User: The target is 30S ribosomal protein S25 from Pyrodictiaceae: MSERSGHEYTAFIPESLYKRISREIRREKYVTPYMLSEKYDMTVSLAKQVLRRLEKEGIVELYAPNRRAPIYIVKEGK

The starting minibinder is: SEEEEEEEEEDLLFEKEFMEELREMFEALGIRLPPEEFERIFRRMLREFFRELMKEFDEPPTPEQFYEFEEKFFDRLYKKYKSQ

Here is the predicted structure of the unmutated complex.
């Protein structure tokens, strides 16, 4: 059964893509769900899930300015 | 690090506030949109906001920088829609 058109990744992230994201964002000082959504062609909802997973793994940390913007600082490795 | 529930609440609060500010702007300009079209514009504006923010700031913006950036973003958006 074919998937919906739109973003290539909508519900689940392949492990190979997750590992690629984990490596590539280390070059960034900070990231957002919207940047991930655009760069990796996924829904913003899935990008938020990816960032929560990265945070649980200690790779990023939520940086929330006064307005609680969804900006994540990329931490140096564990 | 912060608890997961608090982080999710923070995400939702910003997006809610952004959506309401956009809605107030359209109301001030007399722009009436079907809900589905408003939703599409709202999501597009969120993407543009963070794309432009990341172009302007090499480091994570301070709270003051973020506030000023947001004011400028909505001022530009207001002028854009006013001219249409």
């Amino acid at each position: 059964m074919s998937e919906r058109s739109g973003h290539e990744y909508t519900a689940f992230i392949p492990e190979s893509l997750y590992k690629r994201i984990s490596r590539e964002i280390r070059r960034e000082k900070y990231v957002t769900p919207y940047m991930l959504s655009e760069k990796y062609d996924m829904t913003v909802s899935l990008a938020k899930q990816v960032l929560r997973r990265l945070e649980k793994e200690g790779i990023v940390e939520l940086y929330a300015p006064n307005r609680r913007a969804p900006i994540y600082i990329v931490k140096e490795g564990k | 690090s912060e608890e997961e529930e608090e982080e999710e609440e923070e995400d939702l609060l910003f997006e809610k506030e952004f959506m309401e500010e956009l809605r107030e702007m359209f109301e001030a300009l007399g722009i009436r949109l079907p809900p589905e079209e408003f939703e599409r514009i709202f999501r597009r504006m969120l993407r543009e906001f963070f794309r432009e923010l990341m172009k302007e700031f090499d480091e994570p913006p301070t709270p003051e920088q973020f506030y000023e950036f947001e004011e400028k973003f909505f001022d530009r958006l207001y002028k854009k829609y006013k001219s249409q």

Where does it sit?

Model: Across the target's helical residues Y34, M35 and K48, and a loop-rich surface including K29, Y30, Y63 and R68 through I71. All structures and binding effects here come from computation, not measurement. Each candidate is compared with the template, the best design so far. Edited residues are the binder's; their partners are the target's.

User: Binder E8 grazes R52, and loop residue P60 rests on Y30, Y63 and I73. Does E8->D + P60->M improve binding?

Model: No, a large regression is predicted, with no reliable pose. Losing proline's rigidity may matter, but the edits can't be separated.

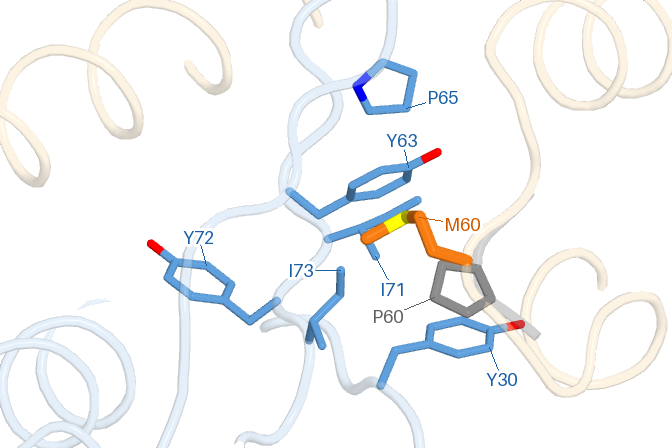
P60->M laid onto the template's pose near target Y30, Y63 and I73, with the old side chain gray, the new orange and target residues blue. Only one of the repeated predictions is pictured each time, with dashes for its possible hydrogen bonds; some don't hold up in repeat predictions, and the text doesn't count them.

User: P61 touches I71 and hydrogen-bonds to target Y63 through its backbone; Y67 has no lasting partner. How does P61->Y + Y67->W affect recognition?

Model: Predicted recognition suffers badly, and no dependable pose emerges. Either larger ring could be hard to accommodate.

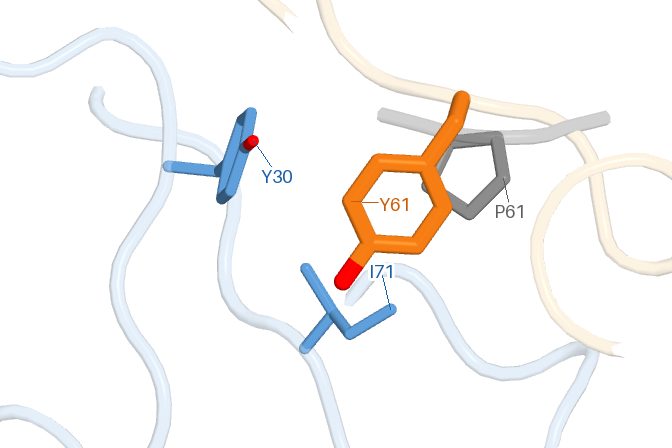
P61->Y near target Y30 and I71.

User: In helix 3, R43 has no steady contact and M54 lies against Y30 and M35. Does R43->Y + M54->K make a better binder?

Model: Yes, it is predicted to, and becomes the template. K54 keeps that packing while its amine reaches E28 and Y30's backbone. Lysine seems to suit this partly greasy, partly polar spot, though Y43, without a steady partner, could contribute.

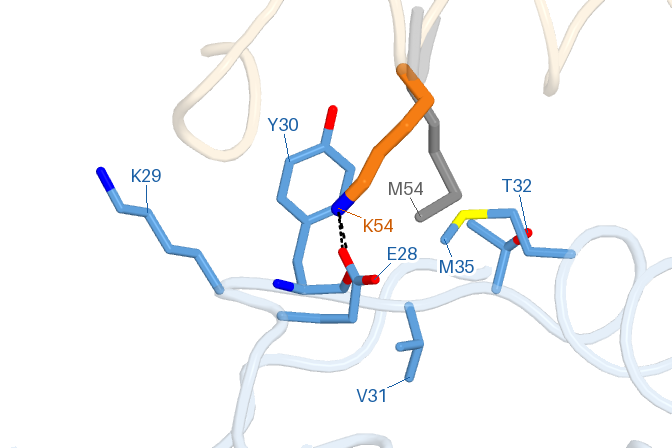
M54->K beside target E28, Y30 and M35.

User: E6 is off the interface, and D58 forms a salt bridge with K29. How does E6->L + D58->E compare?

Model: It is expected to bind just as the template does. L6 stays uninvolved, and the longer acid keeps the bridge.

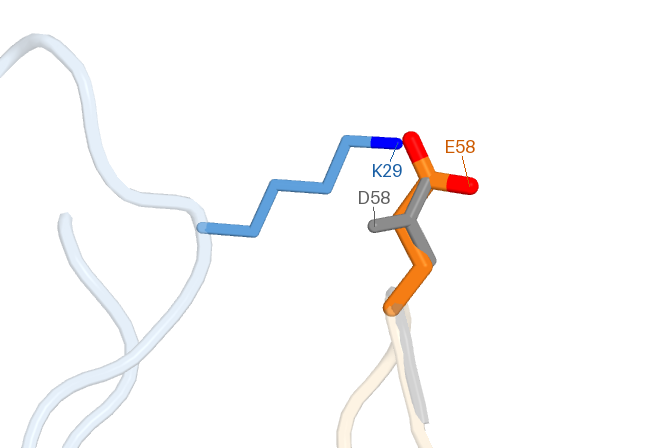
D58->E beside target K29.

User: K54 holds E28, Y30 and M35. Is E6->L + K54->A an improvement?

Model: No; predicted binding is neither better nor worse. A54 only brushes Y30 and M35, so lysine's contacts appear dispensable here, despite how favorable they look.

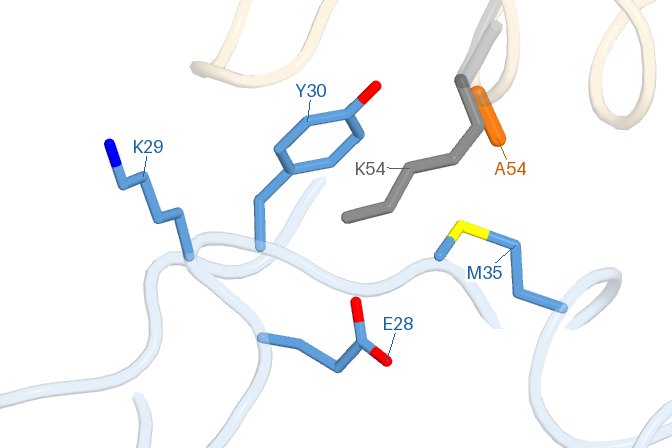
K54->A near target E28, Y30 and M35.

User: Loop residue L12 skims K48, while P60 sits on Y30, Y63 and I73. What does L12->T + P60->I do to recognition?

Model: Recognition improves in the model, making this the template. T12 meets P70, and branched, hydrophobic I60 covers Y30, Y63 and I71. Binder D11 switches from R52 to K48, and F14 gains a backbone hydrogen bond with R68. The region around T12 may seat better, but neither edit is isolated.

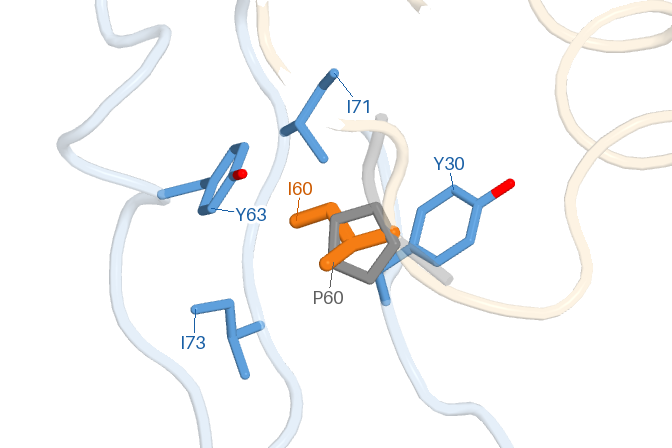
P60->I among target Y30, Y63, I71 and I73.

User: F50 lies on T32, Y34 and P70, and F66 on A69 and I71. Is F50->M + F66->L a better binder?

Model: No, a far worse one by prediction, lacking a credible pose. Both replacements are hydrophobic, which suggests that at least one site needs a broad, flat ring.

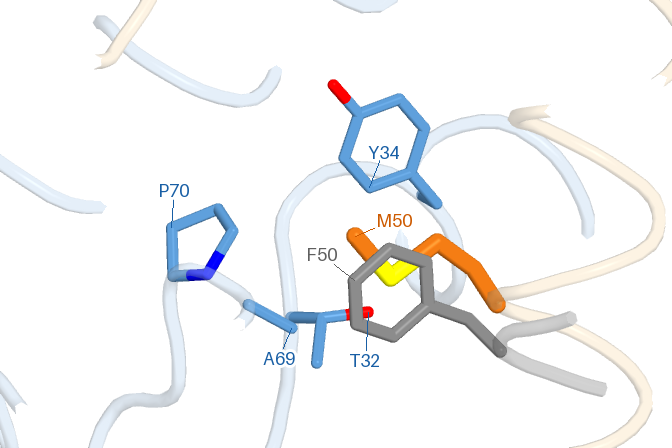
F50->M near target T32, Y34 and P70.

User: K54 still reaches E28, Y30 and M35, while D58 now just grazes K29 and Y30. How does K54->A + D58->G bind?

Model: Much more weakly, the model says. Both new residues make little contact, the pose shifts, and binder F57 loses its backbone bond to Y30. Since A54 is tolerated in an earlier candidate, glycine loosening the loop, alone or with A54, is the likelier cause.

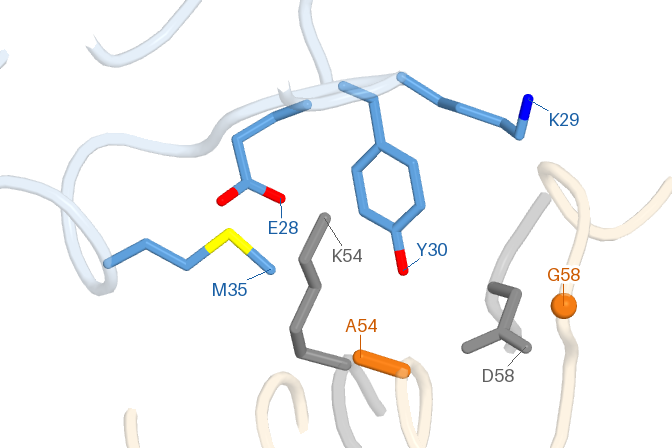
K54->A + D58->G near target E28, K29, Y30 and M35.

User: E8 has no steady partner here; E59 leans on K29 and pairs with its charge. Does E8->R + E59->W improve binding?

Model: No, it is a large predicted regression. W59 keeps only the packing, R8 brings positive charge near R52, and the D11 bridge to K48 goes. Repulsion is plausible, though tryptophan's bulk could also matter.

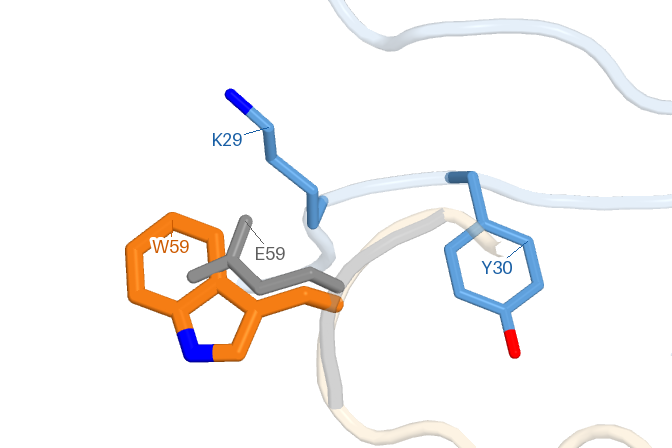
E59->W beside target K29 and Y30.

User: D11 pairs with K48, and I60 covers Y30, Y63 and I71. What is the effect of D11->E + I60->F on recognition?

Model: It suffers severely in the prediction, leaving no trustworthy pose. The longer acid may misplace its charge, or phenylalanine may crowd the patch.

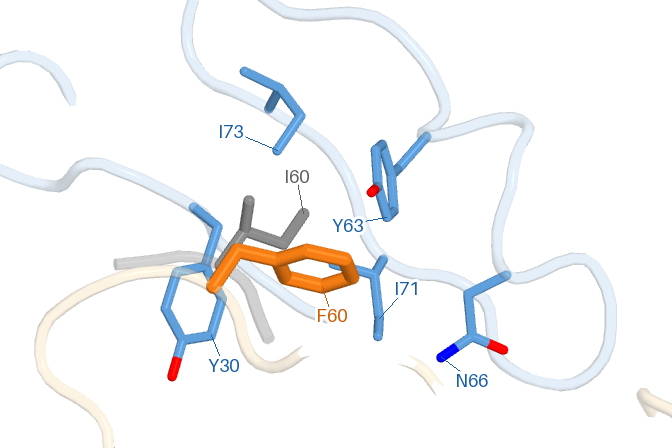
I60->F near target Y30, Y63 and I71.

User: I60 has those same partners, and binder P63, in helix 4, rests on P65. Does I60->P + P63->S make a better binder?

Model: No, a worse one, as modelled. P60 regains I73 and a backbone bond to target Y63, but S63 hardly reaches P65, and binder residues 11 to 13 lose contacts. Serine may offer too little surface, although either edit could be responsible.

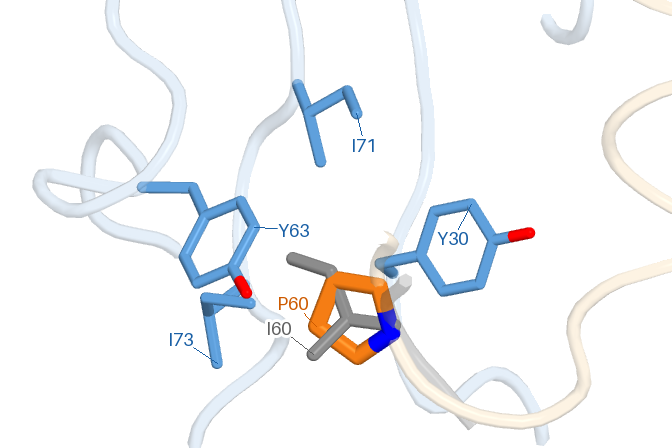
I60->P among target Y30, Y63, I71 and I73.

User: L13, in helix 2, touches R68, and L46, in helix 3, touches Y34. How does L13->P + L46->M compare?

Model: It is predicted to bind more tightly and becomes the template. Both keep their partners, while binder Y43 reaches V44 and D58 bridges to K29 again. Proline may stabilize the helix's start, or flexible methionine may fit Y34 better.

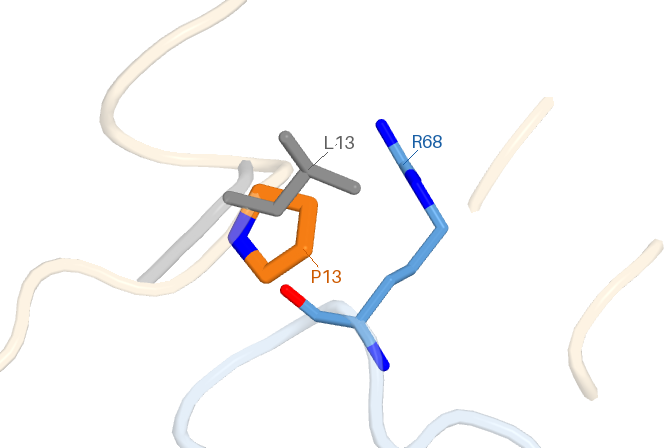
L13->P beside target R68.

User: E5 has no regular partner; E15 packs against Y34, hydrogen-bonds to it and pairs with K48. Is E5->N + E15->A an improvement?

Model: No, the prediction is a steep regression without a reliable pose. Alanine can supply neither polar bond, making E15's loss the likelier cause.

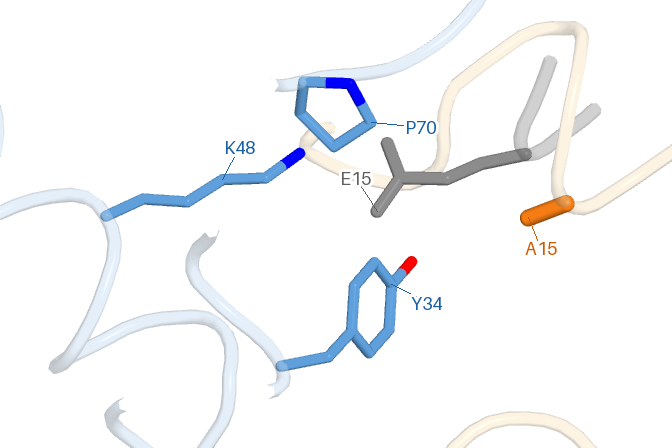
E15->A near target Y34, K48 and P70.

User: E4 is away from the interface, and E59 still pairs with K29. How does E4->P + E59->K affect recognition?

Model: Computed recognition looks essentially the same. P4 touches nothing steadily and K59 only skims K29 and Y30, so that salt bridge seems optional.

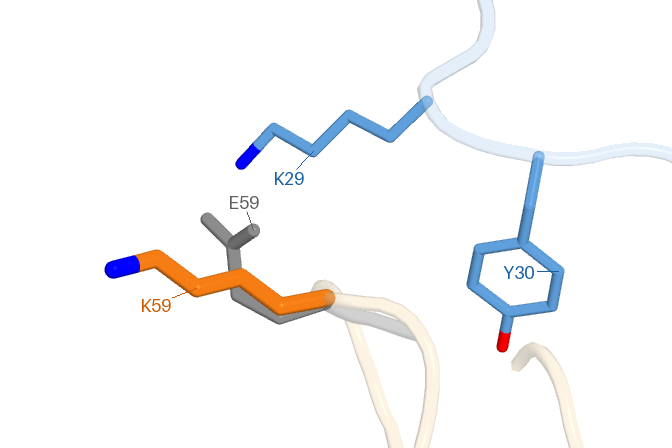
E59->K near target K29 and Y30.

User: E17, in helix 2, pairs with R68, and E59 with K29. Does E17->R + E59->Y make a better binder?

Model: No, it's no different in the model. R17 loses its partner, Y59 lies against K29, and binder Y67 picks up N66. Tolerance of lysine and tyrosine at 59 points toward R8 in the earlier E8->R + E59->W decline.

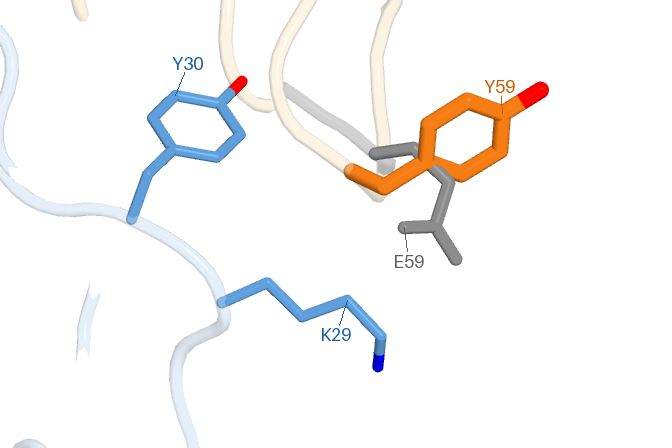
E59->Y beside target K29 and Y30.

User: E8 remains unpartnered, and D58 bridges to K29. How does E8->Q + D58->R bind?

Model: About as the template does, by prediction. Neutral Q8 grazes R52, and R58 grazes K29 and Y30. Position 58 apparently needs no negative charge.

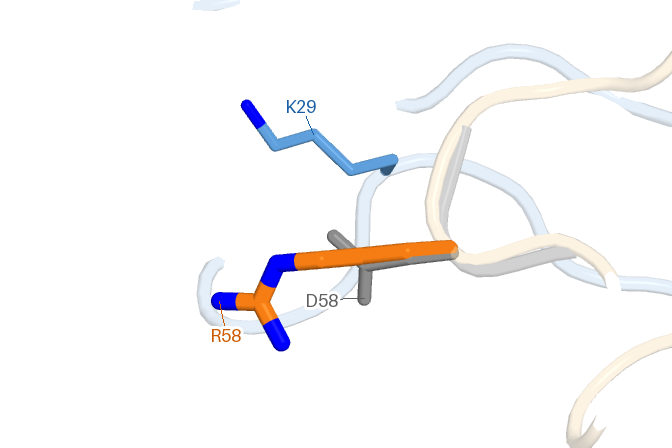
D58->R near target K29.

User: M19, in helix 2, makes no lasting target contact; I60 covers Y30, Y63 and I71. Does M19->F + I60->P improve binding?

Model: Yes, an improvement is predicted, and both edits stay. P60 recovers I73 and its backbone bond to target Y63. F19 has no steady partner but might strengthen the binder's own packing. Proline's appearance in this better candidate casts suspicion on S63 in I60->P + P63->S, although the templates differ.

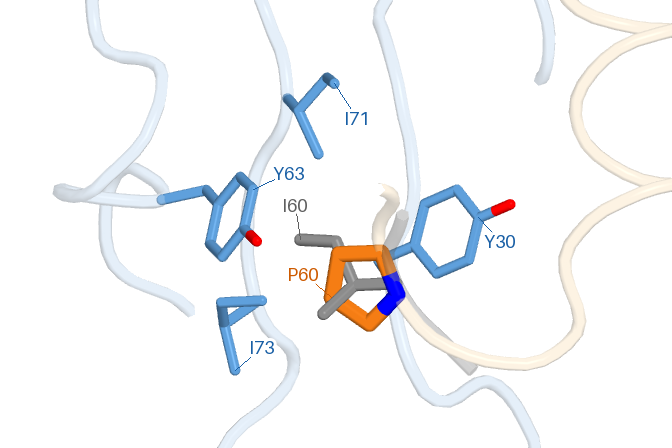
I60->P against target Y30, Y63, I71 and I73.

User: Which design is best overall?

Model: That one, with a confidently modelled interface and far better predicted binding than the start: SEEEEEEEEEDTPFEKEFFEELREMFEALGIRLPPEEFERIFYRMMREFFRELKKEFDEPPTPEQFYEFEEKFFDRLYKKYKSQ

It carries L12->T + L13->P + M19->F + R43->Y + L46->M + M54->K, with proline restored at 60.

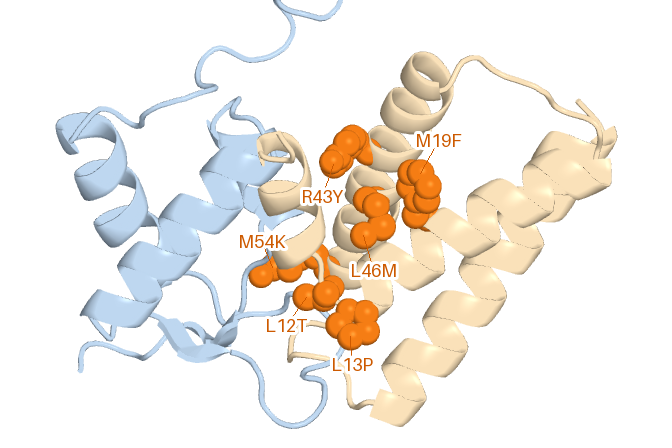
The final complex, target pale blue and binder pale orange, with side chains that differ from the start as orange spheres.

User: What does this target want from a binder?

Model: The predictions favor a hydrophobic center with well-placed acids, though paired edits leave individual credit uncertain. On the binder, keep F50 and F66 over the target's Y34 and A69 through I71, with Y43 and M46 beside Y34. Keep E15 for Y34 and K48, and D11 for K48. T12, P13 and F14 fit along the R68 loop.

Near the target's Y30 and Y63, they favor proline or isoleucine at binder position 60, and prolines at 61 and 63. Lysine suits 54 without being essential, and the acids at 17, 58 and 59 appear replaceable.

They argue against arginine at 8, glycine at 58 alongside A54, methionine at 60, bulky rings at 60 or 61, and removing both phenylalanines at 50 and 66.